# Side-chain swaps in a minibinder against a ricin B lectin domain

The site on this ricin B lectin domain-containing protein from Aspergillaceae poses a mixed chemical problem. Its strands expose nonpolar side chains beside a cluster of carboxylates, so a binder must cover an oily surface while leaving nearby charges paired or hydrated. All structures and outcomes here are computed predictions, plausible but untested by experiment.

Target sequence: MKVSAMLSLLAMHSCQALAQYLEGTYAVASAGTELYLADASGTITFKEGDPQAWFFIEADIDQYAIVNNGTNQYINCGSEEGAICSTSATAQLFLINNISGDIYTFQDPGSELLLHRNSNNQLDLSPPTPTNDESFQLTQI

Starting binder, 89 residues: QEEEEEESEEFEESRKILRKEKRKFYKFFRELKEEGKLTDKDEEIRKIIRDAFLEIAKKGQNNTNFKEYLKDFEDIIKETYKKIKEILQ

Modelled complex:
Amino acid sequence: MKVSAMLSLLAMHSCQALAQYLEGTYAVASAGTELYLADASGTITFKEGDPQAWFFIEADIDQYAIVNNGTNQYINCGSEEGAICSTSATAQLFLINNISGDIYTFQDPGSELLLHRNSNNQLDLSPPTPTNDESFQLTQI
Amino acid sequence: QEEEEEESEEFEESRKILRKEKRKFYKFFRELKEEGKLTDKDEEIRKIIRDAFLEIAKKGQNNTNFKEYLKDFEDIIKETYKKIKEILQ
């Protein structure tokens, strides 16, 4: 197989992820809003106000664990559509994709579902759609 | 202010070094998988690698001494290689 053919496959799917290095601490906003991701006693919600710090750790190729800095607990959503995410001692890894600038999507690789802000402002998993409620703006802190 | 900017630059550089070393390590793991050497041990080894890099990242989160952080990183990586070799024997 020619190297150029392999590079084309990587460019289509994983080149964005390979070019992205997100390890660090961020405020996470639902794109186009001032609603920030927050751990509210184990339930992960979006709220206005002082944003909480989330630490992003690359722990597999192009996949990240997301940790609340205050609680040292990982985001874990399981793999079912509509499952409400919570904080857990067990990490779940998410494949990142850069949409534009500091805007990202986060995909559970096994289910292919995306992190999503639902109608109750809770973090859950949802099928991919071209909507802002599956996109998040990361601001380094 | 100037001192704070220098520390930020050092930690950014350490994260680039860490990313590079992580990618070398994942390349090693991927090569073993492609050669069929990881058959029924794939998940066990993946967990060991995940735990090692989670530990490294947490040690670096508020670290103010870049040299000590790199030493810890190297020690964890060496131990991780040792664990993987023992599993594959």
């Amino acid at each position: 197989m020619k190297v150029s053919a392999m590079l084309s496959l990587l460019a289509m799917h994983s080149c964005q992820a390979l070019a992205q290095y997100l390890e660090g601490t961020y405020a996470v906003a639902s794109a186009g809003t001032e609603l920030y991701l927050a751990d509210a006693s184990g339930t992960i919600t979006f709220k206005e106000g002082d944003p909480q710090a989330w630490f992003f750790i690359e722990a597999d190729i192009d996949q990240y664990a997301i940790v609340n800095n205050g609680t040292n607990q990982y985001i874990n959503c399981g793999s079912e559509e509509g499952a409400i995410c919570s904080t857990s001692a067990t990490a779940q890894l998410f494949l990142i994709n850069n949409i534009s600038g500091d805007i990202y999507t986060f995909q559970d690789p096994g289910s292919e579902l995306l992190l999503h802000r639902n109608s109750n402002n809770q973090l859950d998993l949802s099928p991919p759609t071209p909507t802002n409620d599956e996109s998040f703006q990361l601001t380094q802190i | 202010q100037e001192e704070e900017e220098e520390e930020s630059e050092e930690f950014e550089e350490s994260r680039k070094i860490l990313r590079k070393e992580k990618r070398k390590f994942y390349k090693f793991f991927r090569e073993l998988k492609e050669e069929g050497k990881l058959t029924d041990k794939d998940e066990e080894i993946r967990k060991i690698i995940r735990d090692a890099f989670l530990e490294i990242a947490k040690k670096g989160q508020n670290n103010t001494n870049f040299k000590e952080y790199l030493k810890d990183f190297e020690d964890i990586i060496k131990e991780t290689y040792k664990k993987i070799k023992e599993i594959l024997q």

Binder helix 1 initially faces the acidic region, where K22 and R23 form salt bridges and Y26 lies across target A59, D60 and I61. On helix 2, R46 pairs with target D60, while binder L54, A57, K58 and Q61 cover the area around target F55, I57 and Y74. Each step modifies the best design so far, called the parent.

## Step 1: R19→Y/R30→K

In the R19→Y/R30→K variant, predicted recognition of the target is about equal to the parent's. The pose shifts, and Y19 keeps the contact with target Y21 but loses arginine's hydrogen bonds to the target backbone. Binder position 30 gives up only a glancing contact with target I61. The parent is retained.

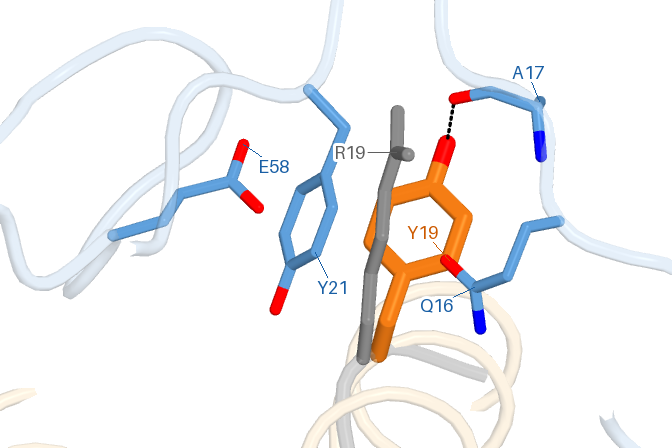
R19→Y near target Y21 and E58, with the old side chain gray, the new one orange and target residues blue. Each close-up shows one of several predicted models, with close polar atoms joined by dashes; only those that persist from model to model count as bonds in the text.

## Step 2: R46→Y/Q61→K

With R46→Y/Q61→K in place, predicted binding is stronger than the parent's. Y46 replaces a salt bridge to target D60 with a hydrogen bond. K61 preserves glutamine's contacts with target F55 and N69, and adds packing and a backbone hydrogen bond at N69. The pose shifts and sheds some contacts elsewhere, but both swaps are carried forward.

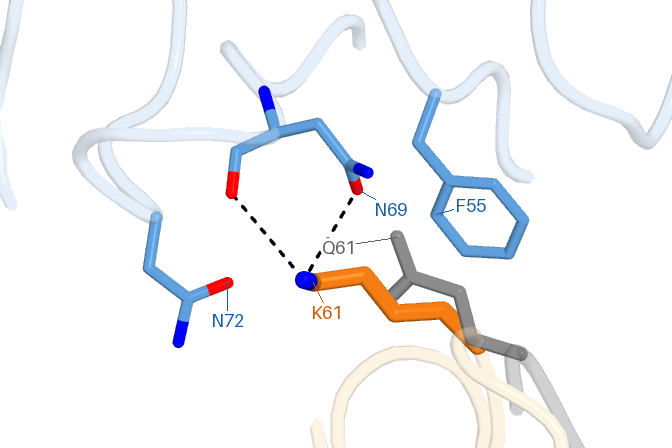
Q61→K beside target F55, N69 and N72.

## Step 3: E55→Y/K58→Y

When E55→Y/K58→Y is introduced, the modelled complex is much weaker. In the parent, K58 rests against target N72 and Y74 and hydrogen-bonds to the N72 backbone, while binder E55 only grazes Y74. The variant cannot be placed reliably, so the tyrosines' contacts are unknown. Neither is kept.

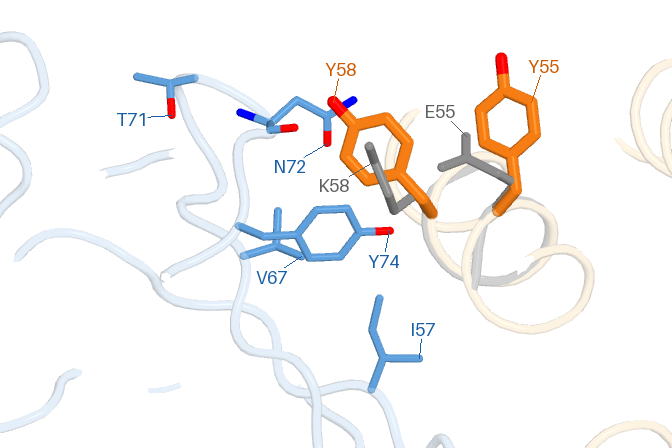
E55→Y and K58→Y near target I57, N72 and Y74.

## Step 4: L54→F/K61→A

In the L54→F/K61→A variant, computed recognition is far poorer, and the parent stands. No dependable binding arrangement emerges. Alanine cannot supply lysine's hydrogen bonds to target N69, and phenylalanine may be too bulky where leucine meets target I57 and A59. Either swap could be responsible.

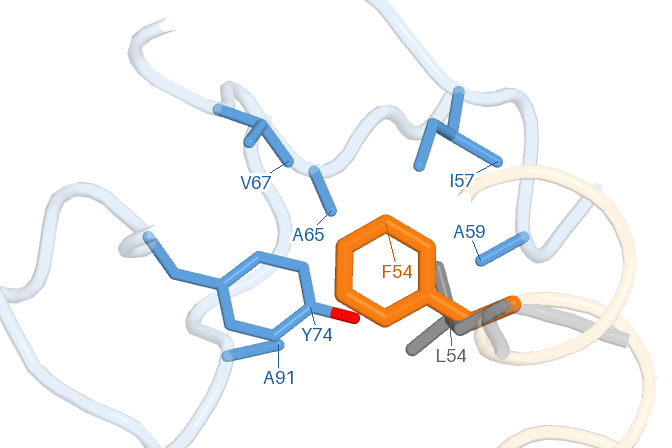
L54→F near target I57, A59 and Y74.

## Step 5: E55→M/K58→R

With E55→M/K58→R in place, binding is predicted to weaken. M55 finds no lasting partner. R58 hydrogen-bonds to target Y74 but gives up lysine's contacts with target N72, possibly a poor exchange. Both swaps are dropped.

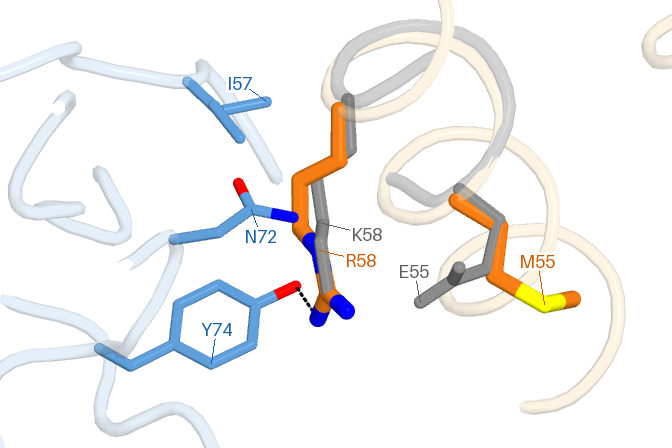
E55→M and K58→R beside target I57, N72 and Y74.

## Step 6: R19→D/K58→I

When R19→D/K58→I is introduced, the predicted complex is weaker, so the parent remains. In a shifted pose, I58 trades a backbone hydrogen bond for packing across target I57, V67 and N72. D19 loses the contact with target Y21 and sits near target E23, where repulsion between carboxylates may outweigh any packing gain.

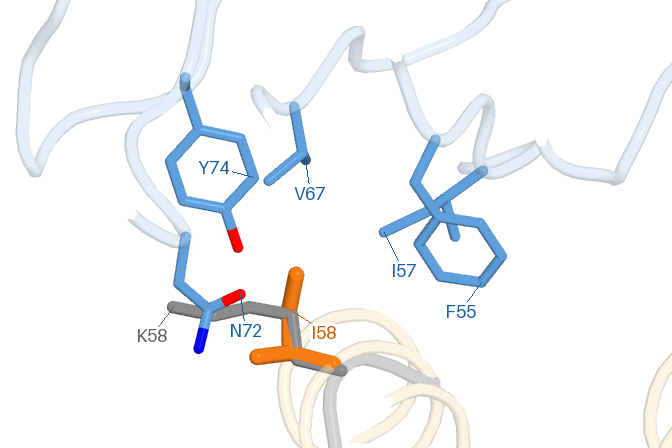
K58→I among target I57, V67 and N72.

## Step 7: Y26→V/Y46→L

In the Y26→V/Y46→L variant, predicted recognition falls far below the parent's, and the binder's placement is uncertain. Valine has less reach than the ring that covers target A59, D60 and I61, and leucine cannot hydrogen-bond to D60. Disturbing both contacts may release this end of the interface. Neither swap is kept.

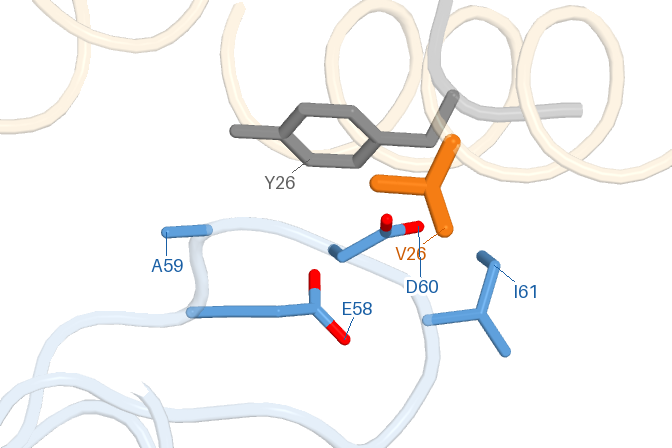
Y26→V near target A59, D60 and I61.

## Step 8: R19→W/Y26→R

With R19→W/Y26→R in place, modelled binding is weaker, and the parent is retained. W19 spreads over target Q20, Y21 and E23, while R26 adds a salt bridge to target E58. However, the pose shifts and binder L54 leaves target A59. Added contacts may not repay that loss or the cost of dehydrating charged groups.

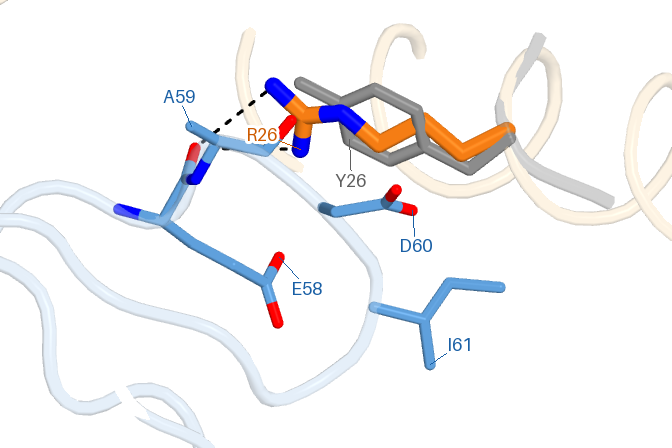
Y26→R beside target E58, A59, D60 and I61.

## Step 9: Y26→S/K58→M

When Y26→S/K58→M is introduced, the computed complex is tighter, making this the new parent. S26 hydrogen-bonds to target D60 and still touches I61. M58 gives up lysine's backbone hydrogen bond and lies against target I57, V67 and N72, a largely nonpolar patch that plausibly suits it. Isoleucine reaches the same residues in step 6, so the difference may reflect methionine's flexibility or the accompanying swaps.

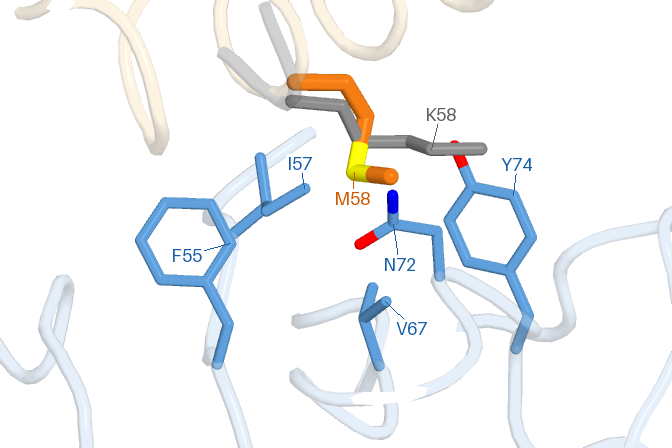
K58→M among target I57, V67 and N72.

## Step 10: K22→R/A57→G

In the K22→R/A57→G variant, predicted recognition is poorer. R22 keeps its salt bridge to target E23 and adds one to E58 as the pose shifts. Glycine removes the methyl group resting on target I57 and generally destabilizes helices, though either swap could carry the cost. Both are dropped.

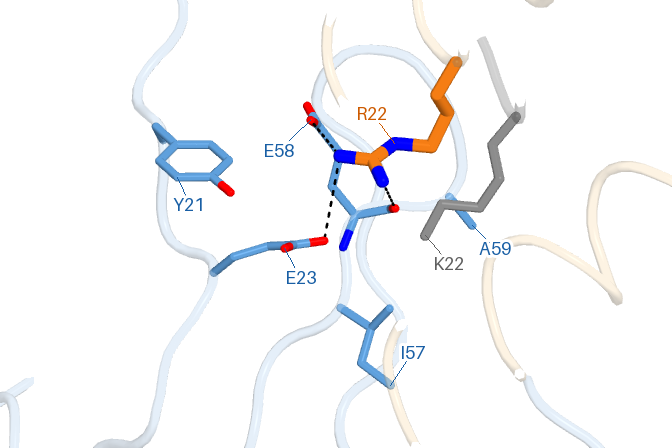
K22→R near target E23, E58 and A59.

## Step 11: R15→K/R23→E

With R15→K/R23→E in place, expected binding is weaker, and the parent stays. Binder position 15 has no stable partner before or after. Reversing the charge at binder position 23 removes salt bridges to target E58 and D62, and an acid probably suits that neighbourhood poorly. The pose also shifts.

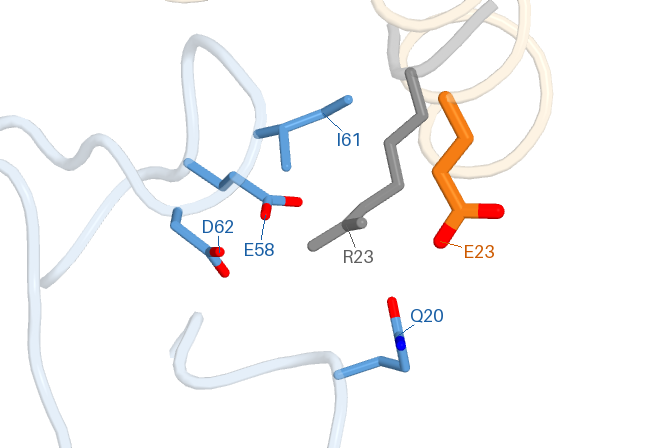
R23→E near target E58, I61 and D62.

## Step 12: Y46→R/N62→Q

When Y46→R/N62→Q is introduced, the modelled complex is weaker. R46 restores the original salt bridge to target D60, and binder R50 gains another, while loop residue Q62 only brushes target N72. These contacts do not explain the decline, although it agrees with step 2 in suggesting a preference for Y46. The parent is unchanged.

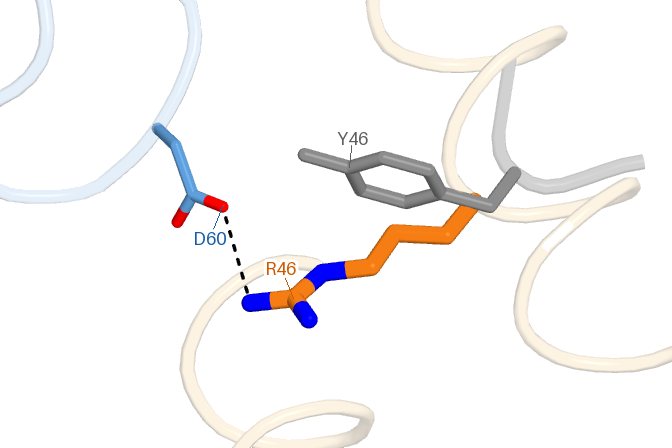
Y46→R beside target D60.

## Step 13: R19→A/L54→F

In the R19→A/L54→F variant, computed recognition is much poorer, and no reliable pose is found. Alanine removes most of the side chain that meets target Y21. Phenylalanine at binder position 54 again accompanies a large loss, suggesting crowding at target I57 and A59 without proving it. Neither swap is kept.

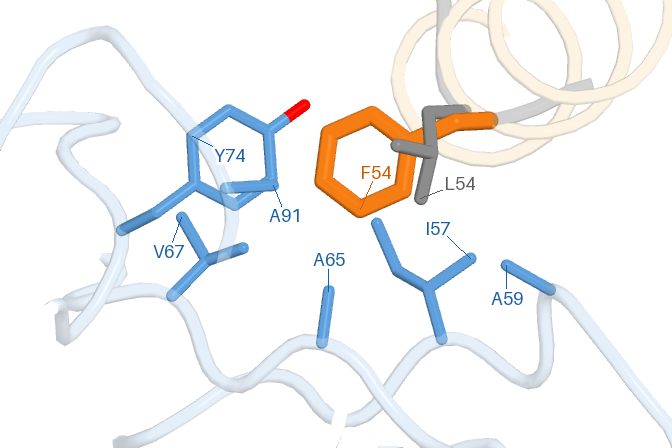
L54→F near target I57, A59 and V67.

## Step 14: R19→V/K61→L

With R19→V/K61→L in place, predicted binding is far weaker, with no trustworthy placement. The parent's K61 lies against target F55 and hydrogen-bonds to target N69 and N72. Leucine could offer only packing, and V19 may fall short of target Y21. The parent stands.

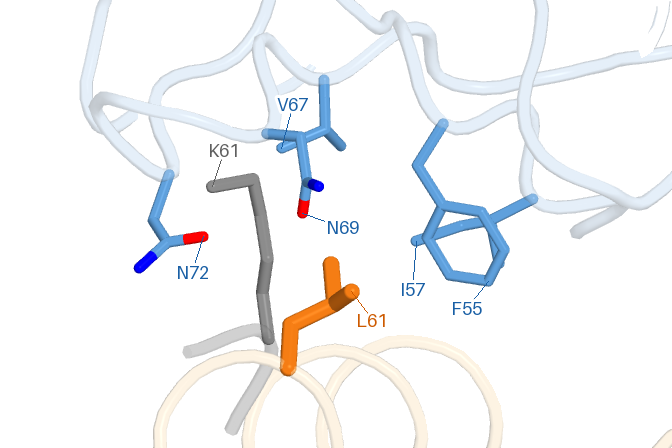
K61→L beside target F55, N69 and N72.

## Step 15: R23→I/S26→F

When R23→I/S26→F is introduced, the predicted complex is much tighter, and both swaps are carried forward. F26 covers target A59, D60 and I61, replacing serine's hydrogen bond with broader packing. I23 abandons arginine's salt bridges and hardly meets the target. In the shifted pose, binder R19 and K22 gain contacts with target E58, and binder A57 regains target F55. The benefit may therefore come from better seating of both helices.

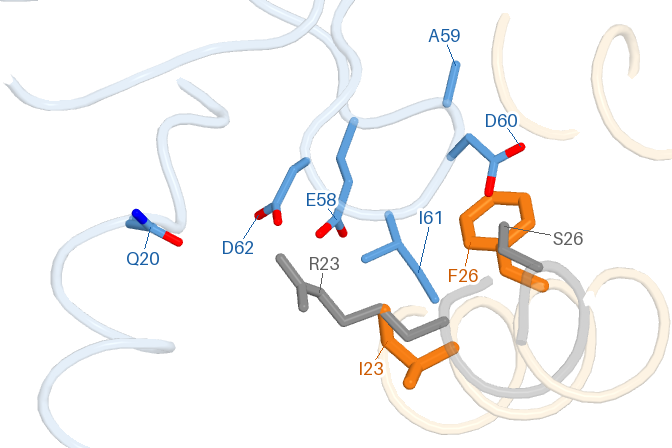
R23→I and S26→F near target E58, A59, D60 and I61.

## Step 16: K67→E/E74→D

In the K67→E/E74→D variant, modelled recognition roughly matches the parent's. Both positions lie on binder helix 3 and make no persistent target contact in either design, which probably explains the tolerance. The parent is retained.

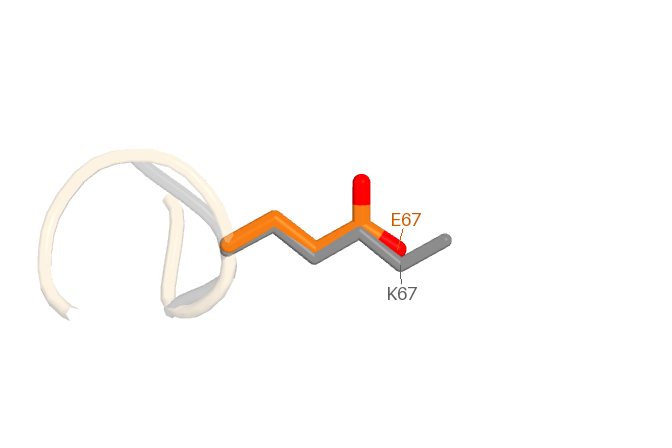
K67→E, with no target residue close enough to be drawn.

## Step 17: R15→K/K22→R

With R15→K/K22→R in place, computed binding is much weaker. K15 has no steady partner, and R22 keeps the salt bridge to target E23 but loses the one to E58. Binder R19 also loses its packing against target E58, as does binder A57 against target F55. Both swaps are dropped.

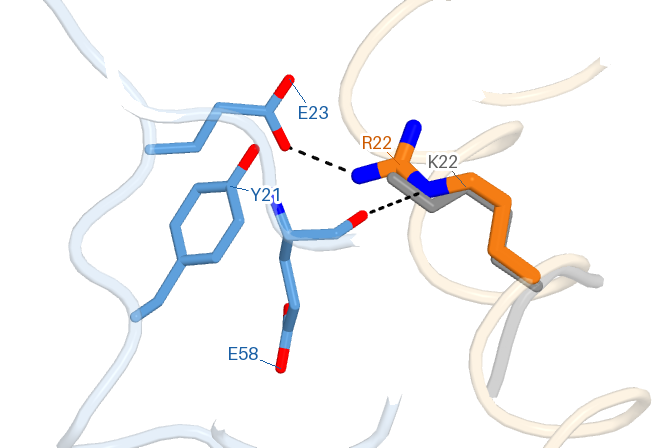
K22→R near target Y21, E23 and E58.

## Step 18: K22→R/I77→L

When K22→R/I77→L is introduced, the predicted complex is far weaker, and the parent remains. Binder position 77, on helix 3, stays off the interface. R22 reproduces lysine's polar contacts, yet binder R19 and A57 lose the same packing as in step 17. Every variant carrying R22 fares worse, suggesting that its broad guanidinium group fits less well, although it is never tested alone.

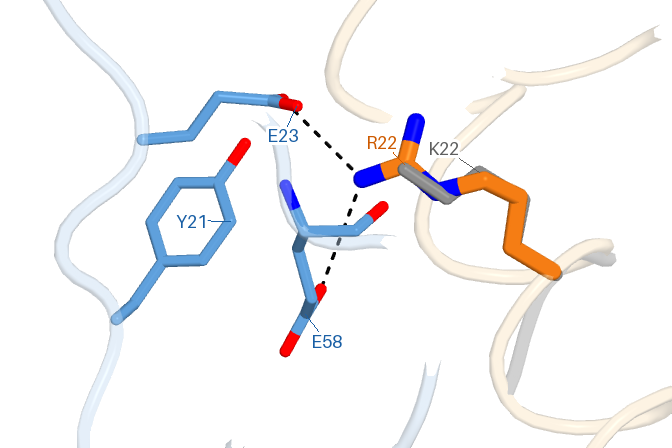
K22→R beside target Y21, E23 and E58.

## The final design and what the target wants

The best design comes from step 15. It carries R23→I/Y26→F/R46→Y/K58→M/Q61→K relative to the start and is predicted to bind far better, with a confidently modelled interface.

Final sequence: QEEEEEESEEFEESRKILRKEKIKFFKFFRELKEEGKLTDKDEEIYKIIRDAFLEIAMKGKNNTNFKEYLKDFEDIIKETYKKIKEILQ

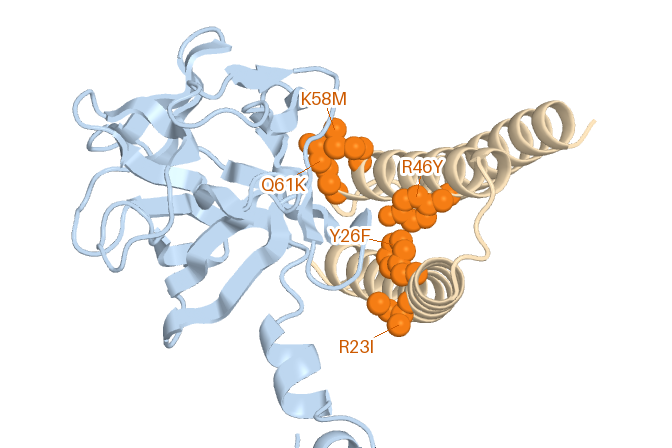
The final complex, with the target pale blue, the binder pale orange and side chains that differ from the start as orange spheres.

Because swaps come in pairs, single-position preferences are inferences. Over target F55, I57, A59 and V67, the predictions favor aliphatic binder side chains: leucine at 54, alanine at 57 and flexible methionine at 58. Binder K61 suits the boundary, laying its hydrocarbon stem on target F55 and offering its amine to target N69 and N72.

Along the acidic region, the predictions favor selectively placed charge. Binder K22 bridges target E23 and E58, R19 engages target Y21 and E58, and R30 pairs with target D60. Aromatic residues complete this face, with binder F26 covering target A59 through I61 and Y46 hydrogen-bonding to target D60. Binder position 23 needs no salt bridge.

The predictions disfavor designs with acids at binder positions 19 or 23, arginine at 22, phenylalanine at 54, glycine at 57 or a nonpolar residue at 61. Extra salt bridges alone are no assurance of tighter predicted binding.